The target is a protein annotated as a transcriptional regulator.

Target sequence: MKLVLAVIQDADAPGLIRALSENAFEVTKLASTGGFLREGNTTLMIGVGDERLAELKRIVAQACRSRTRLVTPGMPVGEQAETLINEPVEVPVGGAVMFVLGVDEFVRV

Starting binder sequence: SRRRERETYTVVRRNARGEEVTADIRLRRDGDRLRAEVTLRAGDRKLTVKGDSRDPDMSIEAFAELVEAALDALVELFDRMFR

The two are predicted to dock like this:
């Protein structure tokens, strides 16, 4: 049995949680973090049997791979700021880190 | 050989009881993988965890941000494991 902490961007959390639930993984959402002008991160705690760890890693990688998305930055600051909209920008999204706990000798050699 | 493909540093957090928890963070790139080793310490207690990412498009800087975003959760886990 392993405990996995998966750290991902907030944007990927709903899709990953859905994919994990659909595949019968037990997931607990922990804290989300975010900074000024920075997208927040979500940490998930996932209990998994050793035999399913590779499947879990695959699901996370597919849901959270680094990629570029077009987003429209039409976020007015007050009602007078709508003149800054219309131009989609490419932003980097995705990425995941997984911490696998409870098996230290599993990664030997 | 890239010297920036390895970083080691320490971050201090506080747990829910106000106790200082130090996190020694070691990051390195290993081929297409980024690997992290985080050692949490408070008093005589220690927990070492290993993380990785097999995302070839991730920079070590983005990886570090994700590892550091995990620290509050890792500290919470550490606190629960040792009460």
């Amino acid at each position: 049995m392993k405990l996995v902490l998966a750290v991902i961007q907030d944007a990927d959390a709903p899709g990953l949680i859905r994919a994990l639930s659909e595949n019968a993984f037990e997931v607990t959402k922990l804290a989300s973090t975010g900074g000024f002008l920075r997208e927040g991160n979500t940490t998930l705690m996932i209990g998994v049997g050793d035999e399913r760890l590779a499947e879990l890693k695959r699901i996370v990688a597919q849901a959270c791979r680094s990629r570029t998305r077009l987003v429209t930055p039409g976020m007015p600051v007050g009602e007078q700021a709508e003149t800054l909209i219309n131009e989609p920008v490419e932003v980097p999204v995705g990425g995941a880190v997984m911490f696998v706990l409870g098996v230290d000798e599993f990664v030997r050699v | 050989s890239r010297r920036r493909e390895r970083e080691t540093y320490t971050v201090v957090r506080r747990n829910a009881r106000g106790e200082e928890v130090t996190a020694d963070i070691r990051l390195r790139r290993d081929g297409d993988r980024l690997r992290a080793e985080v050692t949490l310490r408070a008093g005589d207690r220690k927990l070492t965890v290993k993380g990785d990412s097999r995302d070839p498009d991730m920079s070590i800087e983005a990886f570090a941000e994700l590892v550091e975003a995990a620290l509050d959760a890792l500290v919470e886990l550490f606190d629960r494991m040792f009460r």

All structures here were computed models of the binder with its target, and every binding outcome was a prediction drawn from them, not a measurement.

## Step 1: Gly51Ala

Gly51Ala, in the binder's fourth strand, was predicted to be strongly deleterious. The glycine had only grazed target Met98 and Phe99, and with alanine the binder could not be placed reliably. This suggested that there was no room for even a methyl group. The starting design remained the current lead.

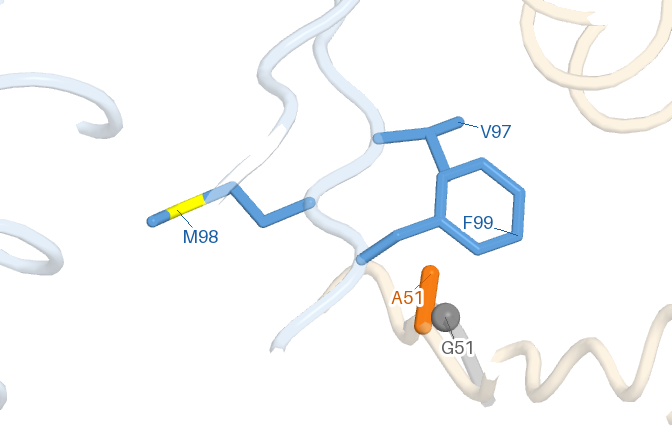
Gly51Ala overlaid on the earlier pose near target Val97, Met98 and Phe99, with the old side chain gray, the new one orange and target residues blue. Here and below, any dashes link polar atoms that lie close in one sampled model; the description keeps to bonds found in a majority of the models.

## Step 2: Ala62Arg

The helix mutation Ala62Arg was predicted to strengthen binding. Alanine had made no lasting contact, whereas the long arginine hydrogen-bonded to target Asn41 and the backbone of Gly94. That added reach probably outweighed the loss of packing between binder Ala70 and target Val7. The variant became the current lead.

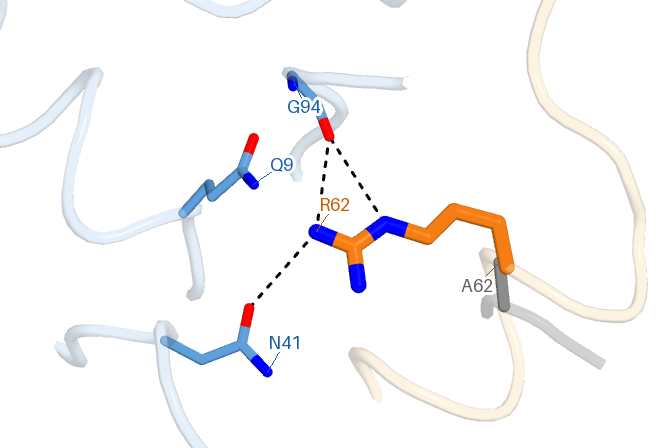
Ala62Arg with target Gln9, Asn41 and Gly94.

## Step 3: Lys50Glu, Asp57Ser, Leu66Glu

Together, Lys50Glu, Asp57Ser and Leu66Glu ranked far worse than the current lead, and gave no dependable model of the complex. Binder Lys50 and Asp57 had been marginal contacts, but Leu66 in the helix had rested against target Val7, Gly95, Ala96 and Val97. Putting a charge on that nonpolar patch was the likeliest cause, though it was not tested alone.

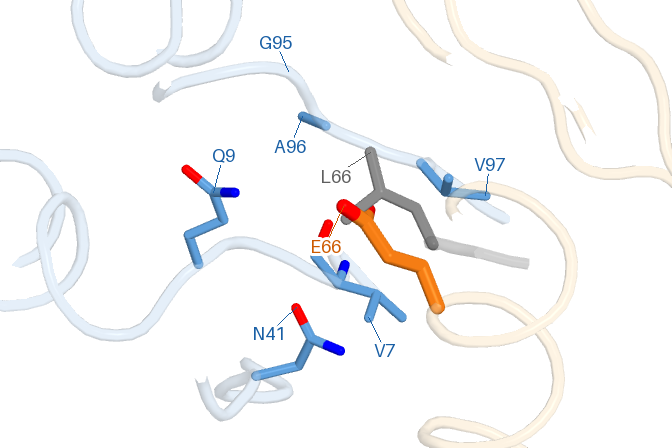
Leu66Glu with target Val7, Gly95, Ala96 and Val97.

## Step 4: Met81Ile

Near the end of the helix, Met81Ile was predicted to be neutral. Both side chains packed against target Phe106, and binder Leu77 gained a contact with target Leu101. One hydrophobic residue apparently served as well as the other, and the mutation was not kept.

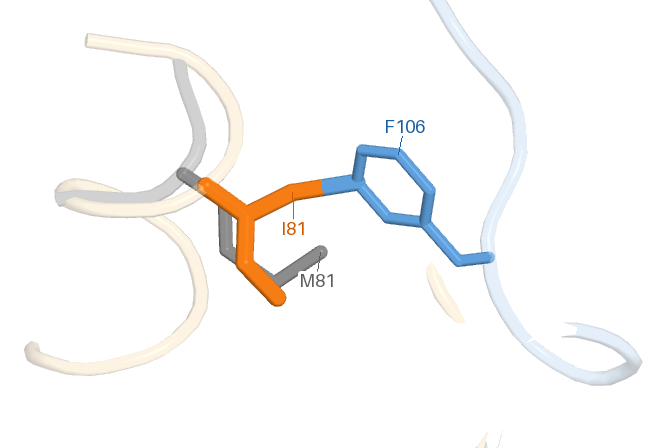
Met81Ile beside target Phe106.

## Step 5: Leu66Phe

With Leu66Phe, the binder was predicted to bind more weakly. The ring kept leucine's contacts with target Val7, Gly95 and Val97, and exchanged Ala96 for Ile8 and Asn41. Meanwhile binder Arg62 lost its hydrogen bond to target Asn41, and binder Met58 came off target Ala96. In this background, the larger side chain seemed to cost its neighbors more than it contributed.

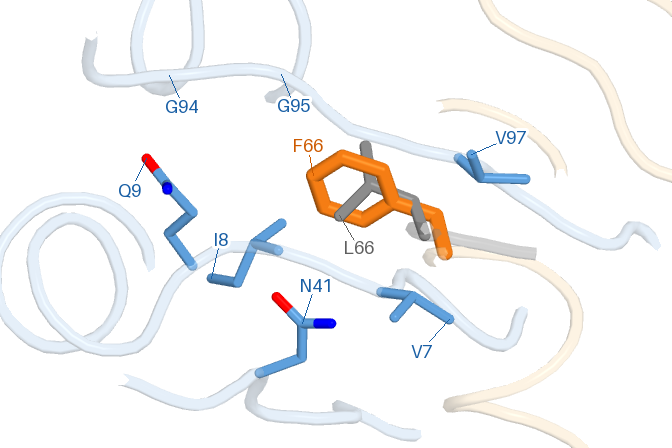
Leu66Phe with target Val7, Ile8, Asn41, Gly95 and Val97.

## Step 6: Asp52Tyr, Leu66Trp, Asp72Tyr

The combination of Asp52Tyr, Leu66Trp and Asp72Tyr underperformed badly in silico. Tyr52 lay against target Lys57 and Met98, Trp66 left target Gly95 and Ala96 for Ile8, Gln9 and Leu37, and Tyr72 hardly reached the target. The binder shifted, and its Asp55 lost all its contacts with target Ser66. The added bulk may have forced that move, which a new salt bridge from binder Arg62 to target Glu39 did not offset.

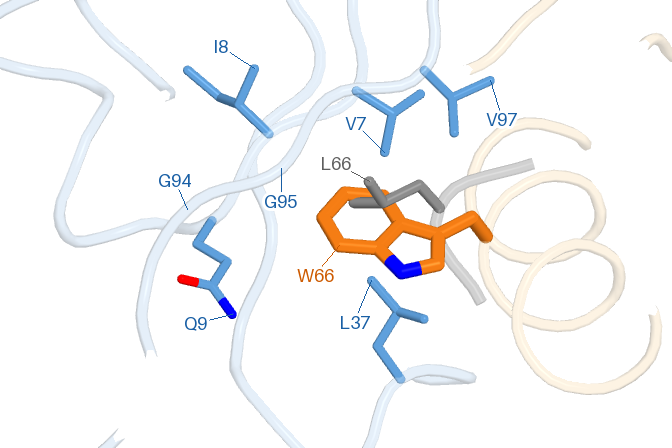
Leu66Trp with target Val7, Ile8, Gln9, Leu37 and Val97.

## Step 7: Asp52Val, Asp57Ser, Phe63His, Asp72Asn

Asp52Val, Asp57Ser, Phe63His and Asp72Asn were jointly predicted to weaken binding greatly. Val52 kept the backbone hydrogen bond to target Met98, His63 still met target Val97, and binder positions 57 and 72 stayed peripheral. Only binder Met58's packing against target Ala96 disappeared, so the contacts did not explain so large a drop. A polar histidine may have suited Val97 less well than phenylalanine.

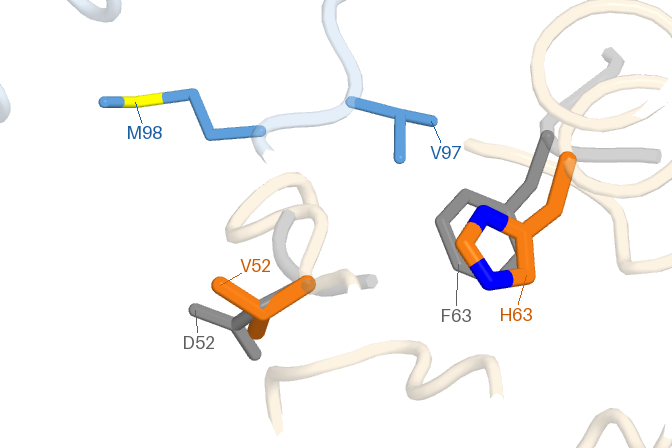
Asp52Val and Phe63His with target Val97 and Met98.

## Step 8: Asp52Glu, Asp55Pro, Met58Glu, Leu66Phe

A variant carrying Asp52Glu, Asp55Pro, Met58Glu and Leu66Phe ranked worse. Glu52 formed a salt bridge with target Lys57, and Phe66 added target Ile8 and Gln9 to leucine's contacts. In the binder's loop, however, Pro55 gave up the hydrogen bonds to target Ser66 for packing against Gly95, and Glu58 lost methionine's hold on target Gly95 and Ala96. Binder Arg62 also released target Asn41. These losses plausibly exceeded the gains.

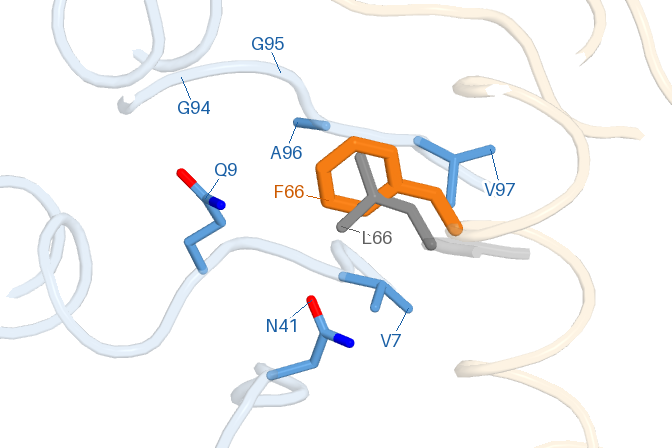
Leu66Phe with target Val7, Gln9, Gly95, Ala96 and Val97.

## Step 9: Asp52Ser, Ser53Ala, Leu77Val

The set Asp52Ser, Ser53Ala and Leu77Val was predicted to be deleterious. Ser52 preserved the backbone pairing with target Met98, Val77 packed against target Leu101, and binder Asp57 settled against target Ser66. Ala53 touched target Val97 but lacked serine's hydrogen bond to the backbone of Ala96. That missing bond was a reasonable suspect, although the three effects could not be separated.

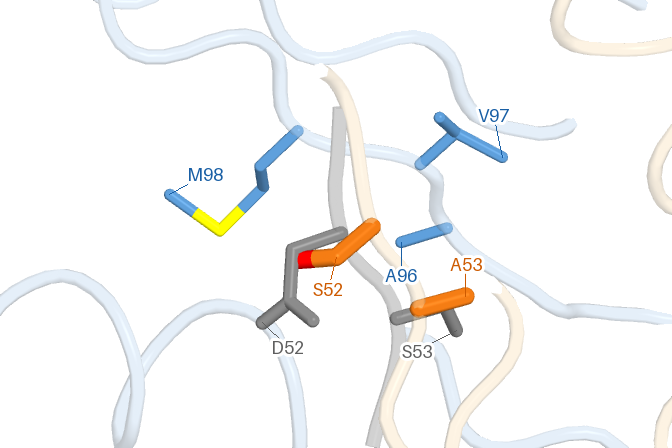
Asp52Ser and Ser53Ala with target Ala96, Val97 and Met98.

## Step 10: Asp72His

Asp72His ranked about level with the current lead and was not carried forward. Neither residue at this helix position made a steady contact with the target, which probably explained why removing the negative charge mattered so little.

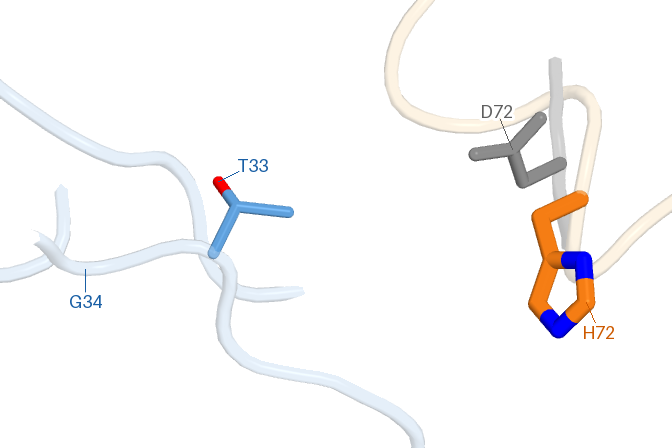
Asp72His with target Thr33 and Gly34.

## Step 11: Val38Ile, Val67Ile, Ala69Asp, Ala70Lys

Much weaker binding was predicted for Val38Ile, Val67Ile, Ala69Asp and Ala70Lys together. Binder Val38, from the third strand, and Val67 and Ala70, from the helix, had all converged on target Phe99, while binder Ala69 lay against target Asn41. The variant found no convincing position on the target. Extra bulk and charge around the Phe99 ring probably disrupted a close hydrophobic fit.

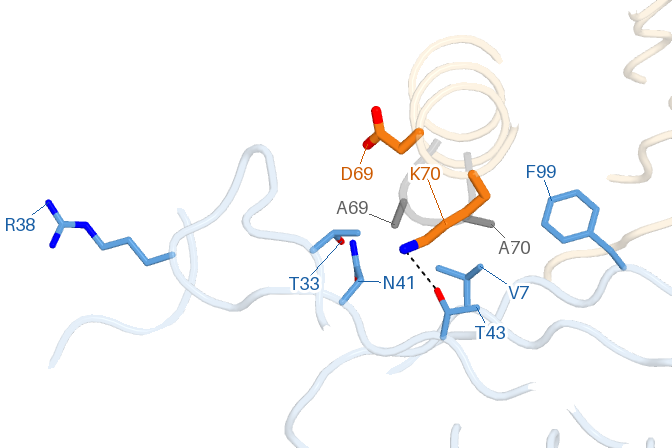
Ala70Lys and Ala69Asp with target Val7, Asn41, Thr43 and Phe99.

## Step 12: Asp52Trp

On its own, Asp52Trp underperformed the current lead in silico. Tryptophan kept the strand's backbone bond to target Met98 and spread over Lys57, Met98 and Val100. Elsewhere, binder Met58 lost target Ala96 and binder Leu66 lost target Gly95. The new packing thus seemed to come at the expense of the fit against that target loop.

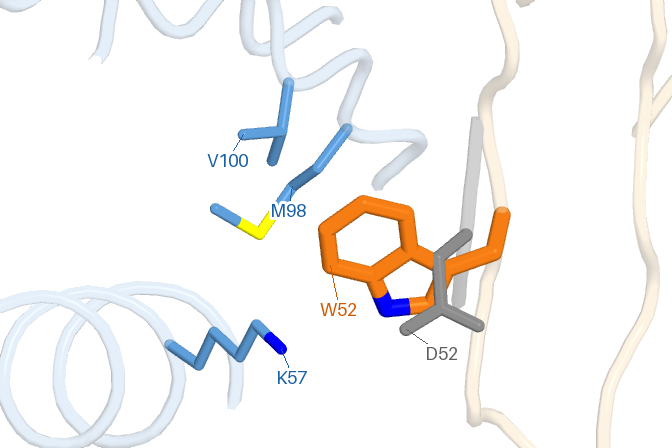
Asp52Trp with target Lys57, Met98 and Val100.

## Step 13: Arg13Tyr, Val49Trp, Lys50Leu, Leu74Tyr

Combining Arg13Tyr, Val49Trp, Lys50Leu and Leu74Tyr was predicted to be highly deleterious, and left the binder's placement uncertain. Binder Arg13 and Lys50 had made little or no contact. By contrast, Val49 had covered target Phe99 and Leu101, and Leu74 had covered target Leu5 and Phe99. Large aromatic rings at these two positions may have overfilled the interface.

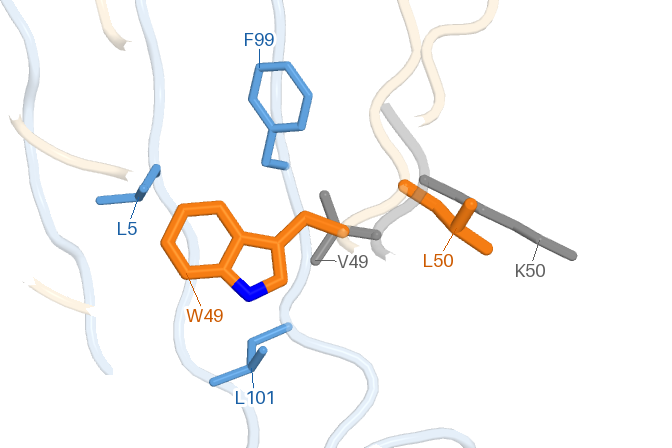
Val49Trp and Lys50Leu with target Leu5, Phe99 and Leu101.

## Step 14: Lys50Pro, Met58Leu, Leu66Phe

With Lys50Pro, Met58Leu and Leu66Phe, the binder was predicted to bind more tightly. Pro50 made a backbone hydrogen bond with target Val100, as lysine had in the starting design. Leu58 packed against target Gly95, and Phe66 added target Ile8, Gln9 and Asn41 to all of leucine's contacts. Binder Asp52 gained a salt bridge to target Lys57, while binder Arg62 again lost its bond to Asn41.

Since Leu66Phe alone had ranked worse, its partners evidently mattered. Proline, which restricts the backbone but can still accept a hydrogen bond, may have steadied the strand, or Leu58 may have accommodated the ring. All three mutations joined Arg62 in the current lead.

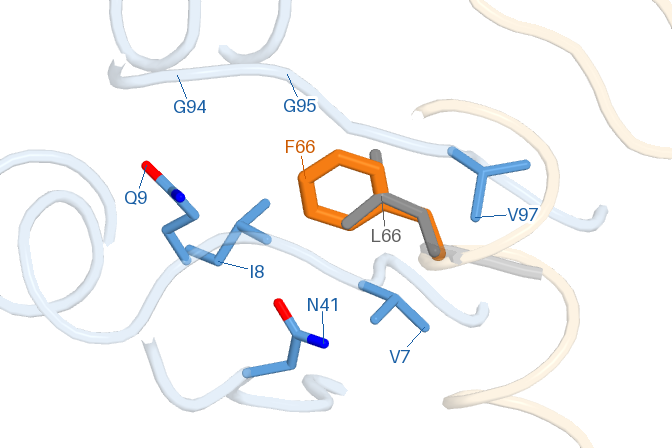
Leu66Phe with target Val7, Ile8, Gln9, Asn41, Gly95 and Val97.

## Step 15: Phe66Tyr, Ala70Gly, Leu74His

The helix mutations Phe66Tyr, Ala70Gly and Leu74His ranked far worse as a group. Tyr66 hydrogen-bonded to the backbone of target Gly94 but lost Ala96, Gly70 no longer reached target Phe99, and binder Leu58 slipped off target Gly95. His74 remained against target Leu5 and Phe99. Burying polar groups at positions 66 and 74 was a plausible cost, though neither change was isolated.

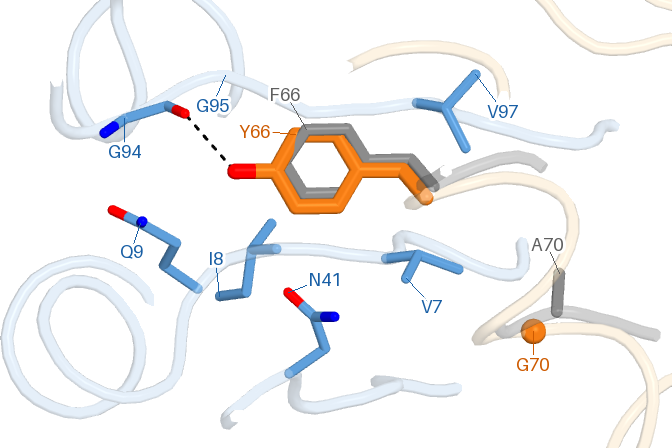
Phe66Tyr and Ala70Gly with target Val7, Gly94, Gly95 and Val97.

## Step 16: Pro50Phe, Gly51Met, Phe63Val, Phe66Met

Pro50Phe, Gly51Met, Phe63Val and Phe66Met were together predicted to weaken binding severely, and no trustworthy complex emerged. The mutations removed both aromatic rings from target Val97 and replaced the proline paired with target Val100. They also put a long side chain at binder position 51, where even alanine had been poorly tolerated, so crowding there may have been enough.

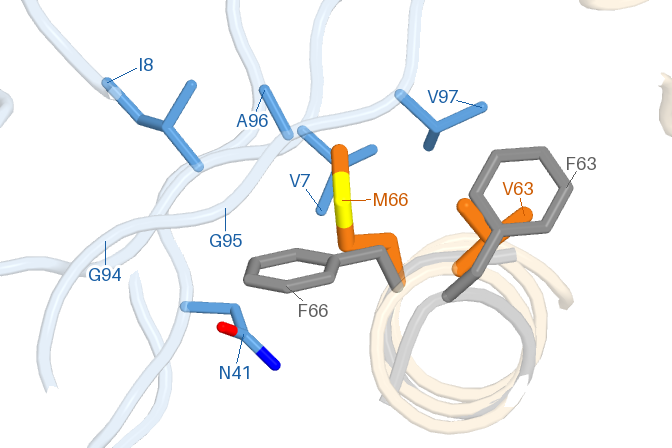
Phe66Met and Phe63Val overlaid on the earlier pose, with target Val7, Gly95, Ala96 and Val97.

## Step 17: Leu58Thr

The loop mutation Leu58Thr underperformed by a wide margin in silico. Leucine had packed against target Gly95, whereas threonine only brushed Gly95 and Ser66. Glycine leaves its backbone open to packing, and the shorter, more polar threonine probably could not cover it.

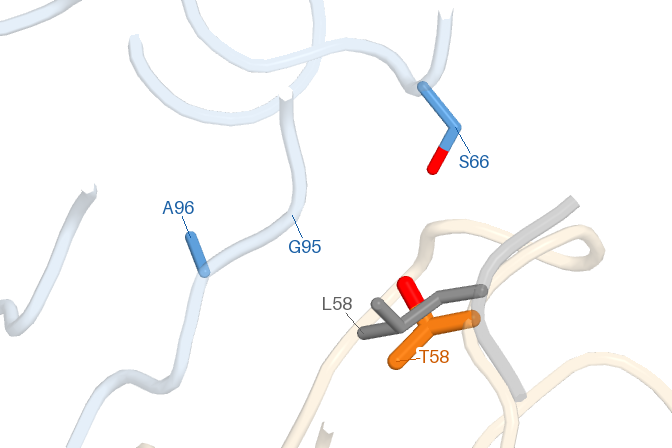
Leu58Thr with target Ser66, Gly95 and Ala96.

## Step 18: Asp55Ser

In the same loop, Asp55Ser was predicted to be deleterious. Aspartate had hydrogen-bonded to both the side chain and the backbone of target Ser66, but serine merely skimmed target Gly95 and Ala96. Binder Leu58 also lost its packing against Gly95, and binder Asp52 its salt bridge to target Lys57. Asp55 therefore appeared to anchor the surrounding segment.

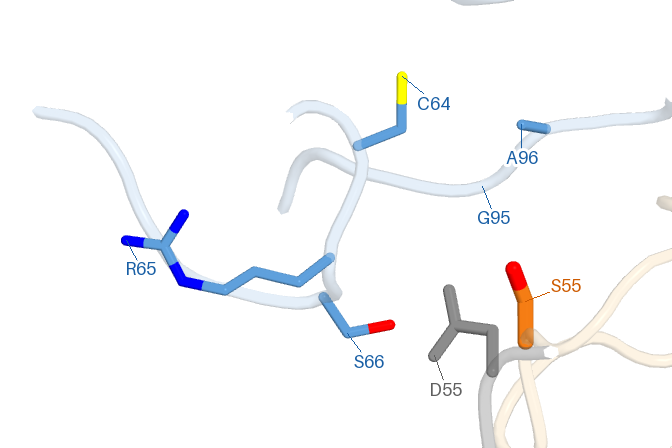
Asp55Ser with target Ser66, Gly95 and Ala96.

## Step 19: Arg33Asp, Asp52Ser, Ala70Gly, Met81Ile

The variant with Arg33Asp, Asp52Ser, Ala70Gly and Met81Ile outperformed the current lead in silico. Arg33, in the binder's third strand, had held a positive charge near target Lys57, and aspartate removed it without making a steady contact. Ser52 lost the salt bridge to Lys57 but kept its backbone bond to target Met98, and Gly70 gave up target Phe99. Position 81 moved from target Glu105 to Phe106 and Val109, while binder Val67 and Leu77 gained target Val97 and Leu101, respectively.

Reduced repulsion and better hydrophobic packing along the helix were both plausible reasons, but no single mutation could be credited. All four were kept.

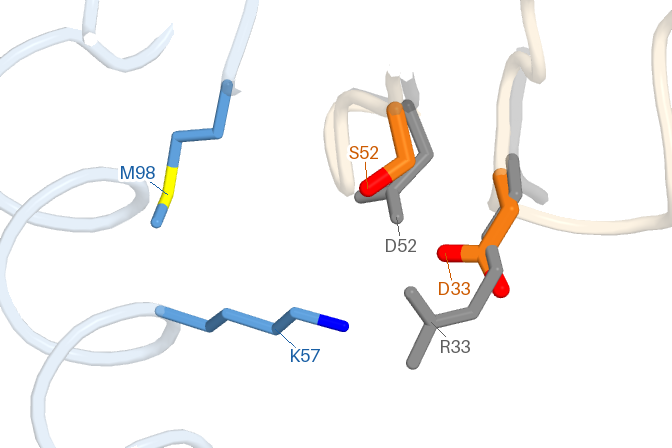
Asp52Ser and Arg33Asp with target Lys57 and Met98.

## What the predictions favored

Step 19 gave the best design, which ranked far better than the start. It carried Arg33Asp, Lys50Pro, Asp52Ser, Met58Leu, Ala62Arg, Leu66Phe, Ala70Gly and Met81Ile.

Final binder sequence: SRRRERETYTVVRRNARGEEVTADIRLRRDGDDLRAEVTLRAGDRKLTVPGSSRDPDLSIERFAEFVEAGLDALVELFDRIFR

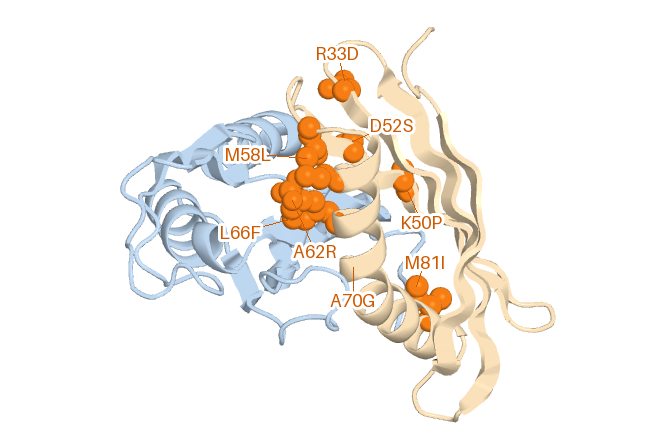
The final complex, with the target pale blue, the binder pale orange and the side chains that differ from the start as orange spheres.

The predictions favored a binder that paired one strand with the target and covered the adjacent hydrophobic surface. Binder positions 50 and 52 made backbone bonds to target Val100 and Met98, and Ser53 bonded to the backbone of target Ala96. Glycine was preferred at binder position 51, and large aromatics at 52 brought no advantage. Binder Val38, Val49, Val67 and Leu74 enclosed target Phe99, and variants that added bulk or polarity around it ranked far worse.

Around the target's Gly94 to Val97 segment, the models favored binder Arg62 for hydrogen bonding and hydrophobic residues at 58, 63 and 66, with Asp55 holding target Ser66 nearby. Phe66 was an improvement only in the company of Pro50 and Leu58. At the end of the helix, nonpolar Leu77 and Ile81 together covered target Leu3, Leu101, Phe106 and Val109.

The changes to avoid, by these predictions, were a side chain at binder position 51, polar residues at 58 or in the hydrophobic center, and possibly positive charge near target Lys57. Larger side chains were generally disfavored when their new contacts loosened the binder's loop from target Ser66, Gly95 and Ala96.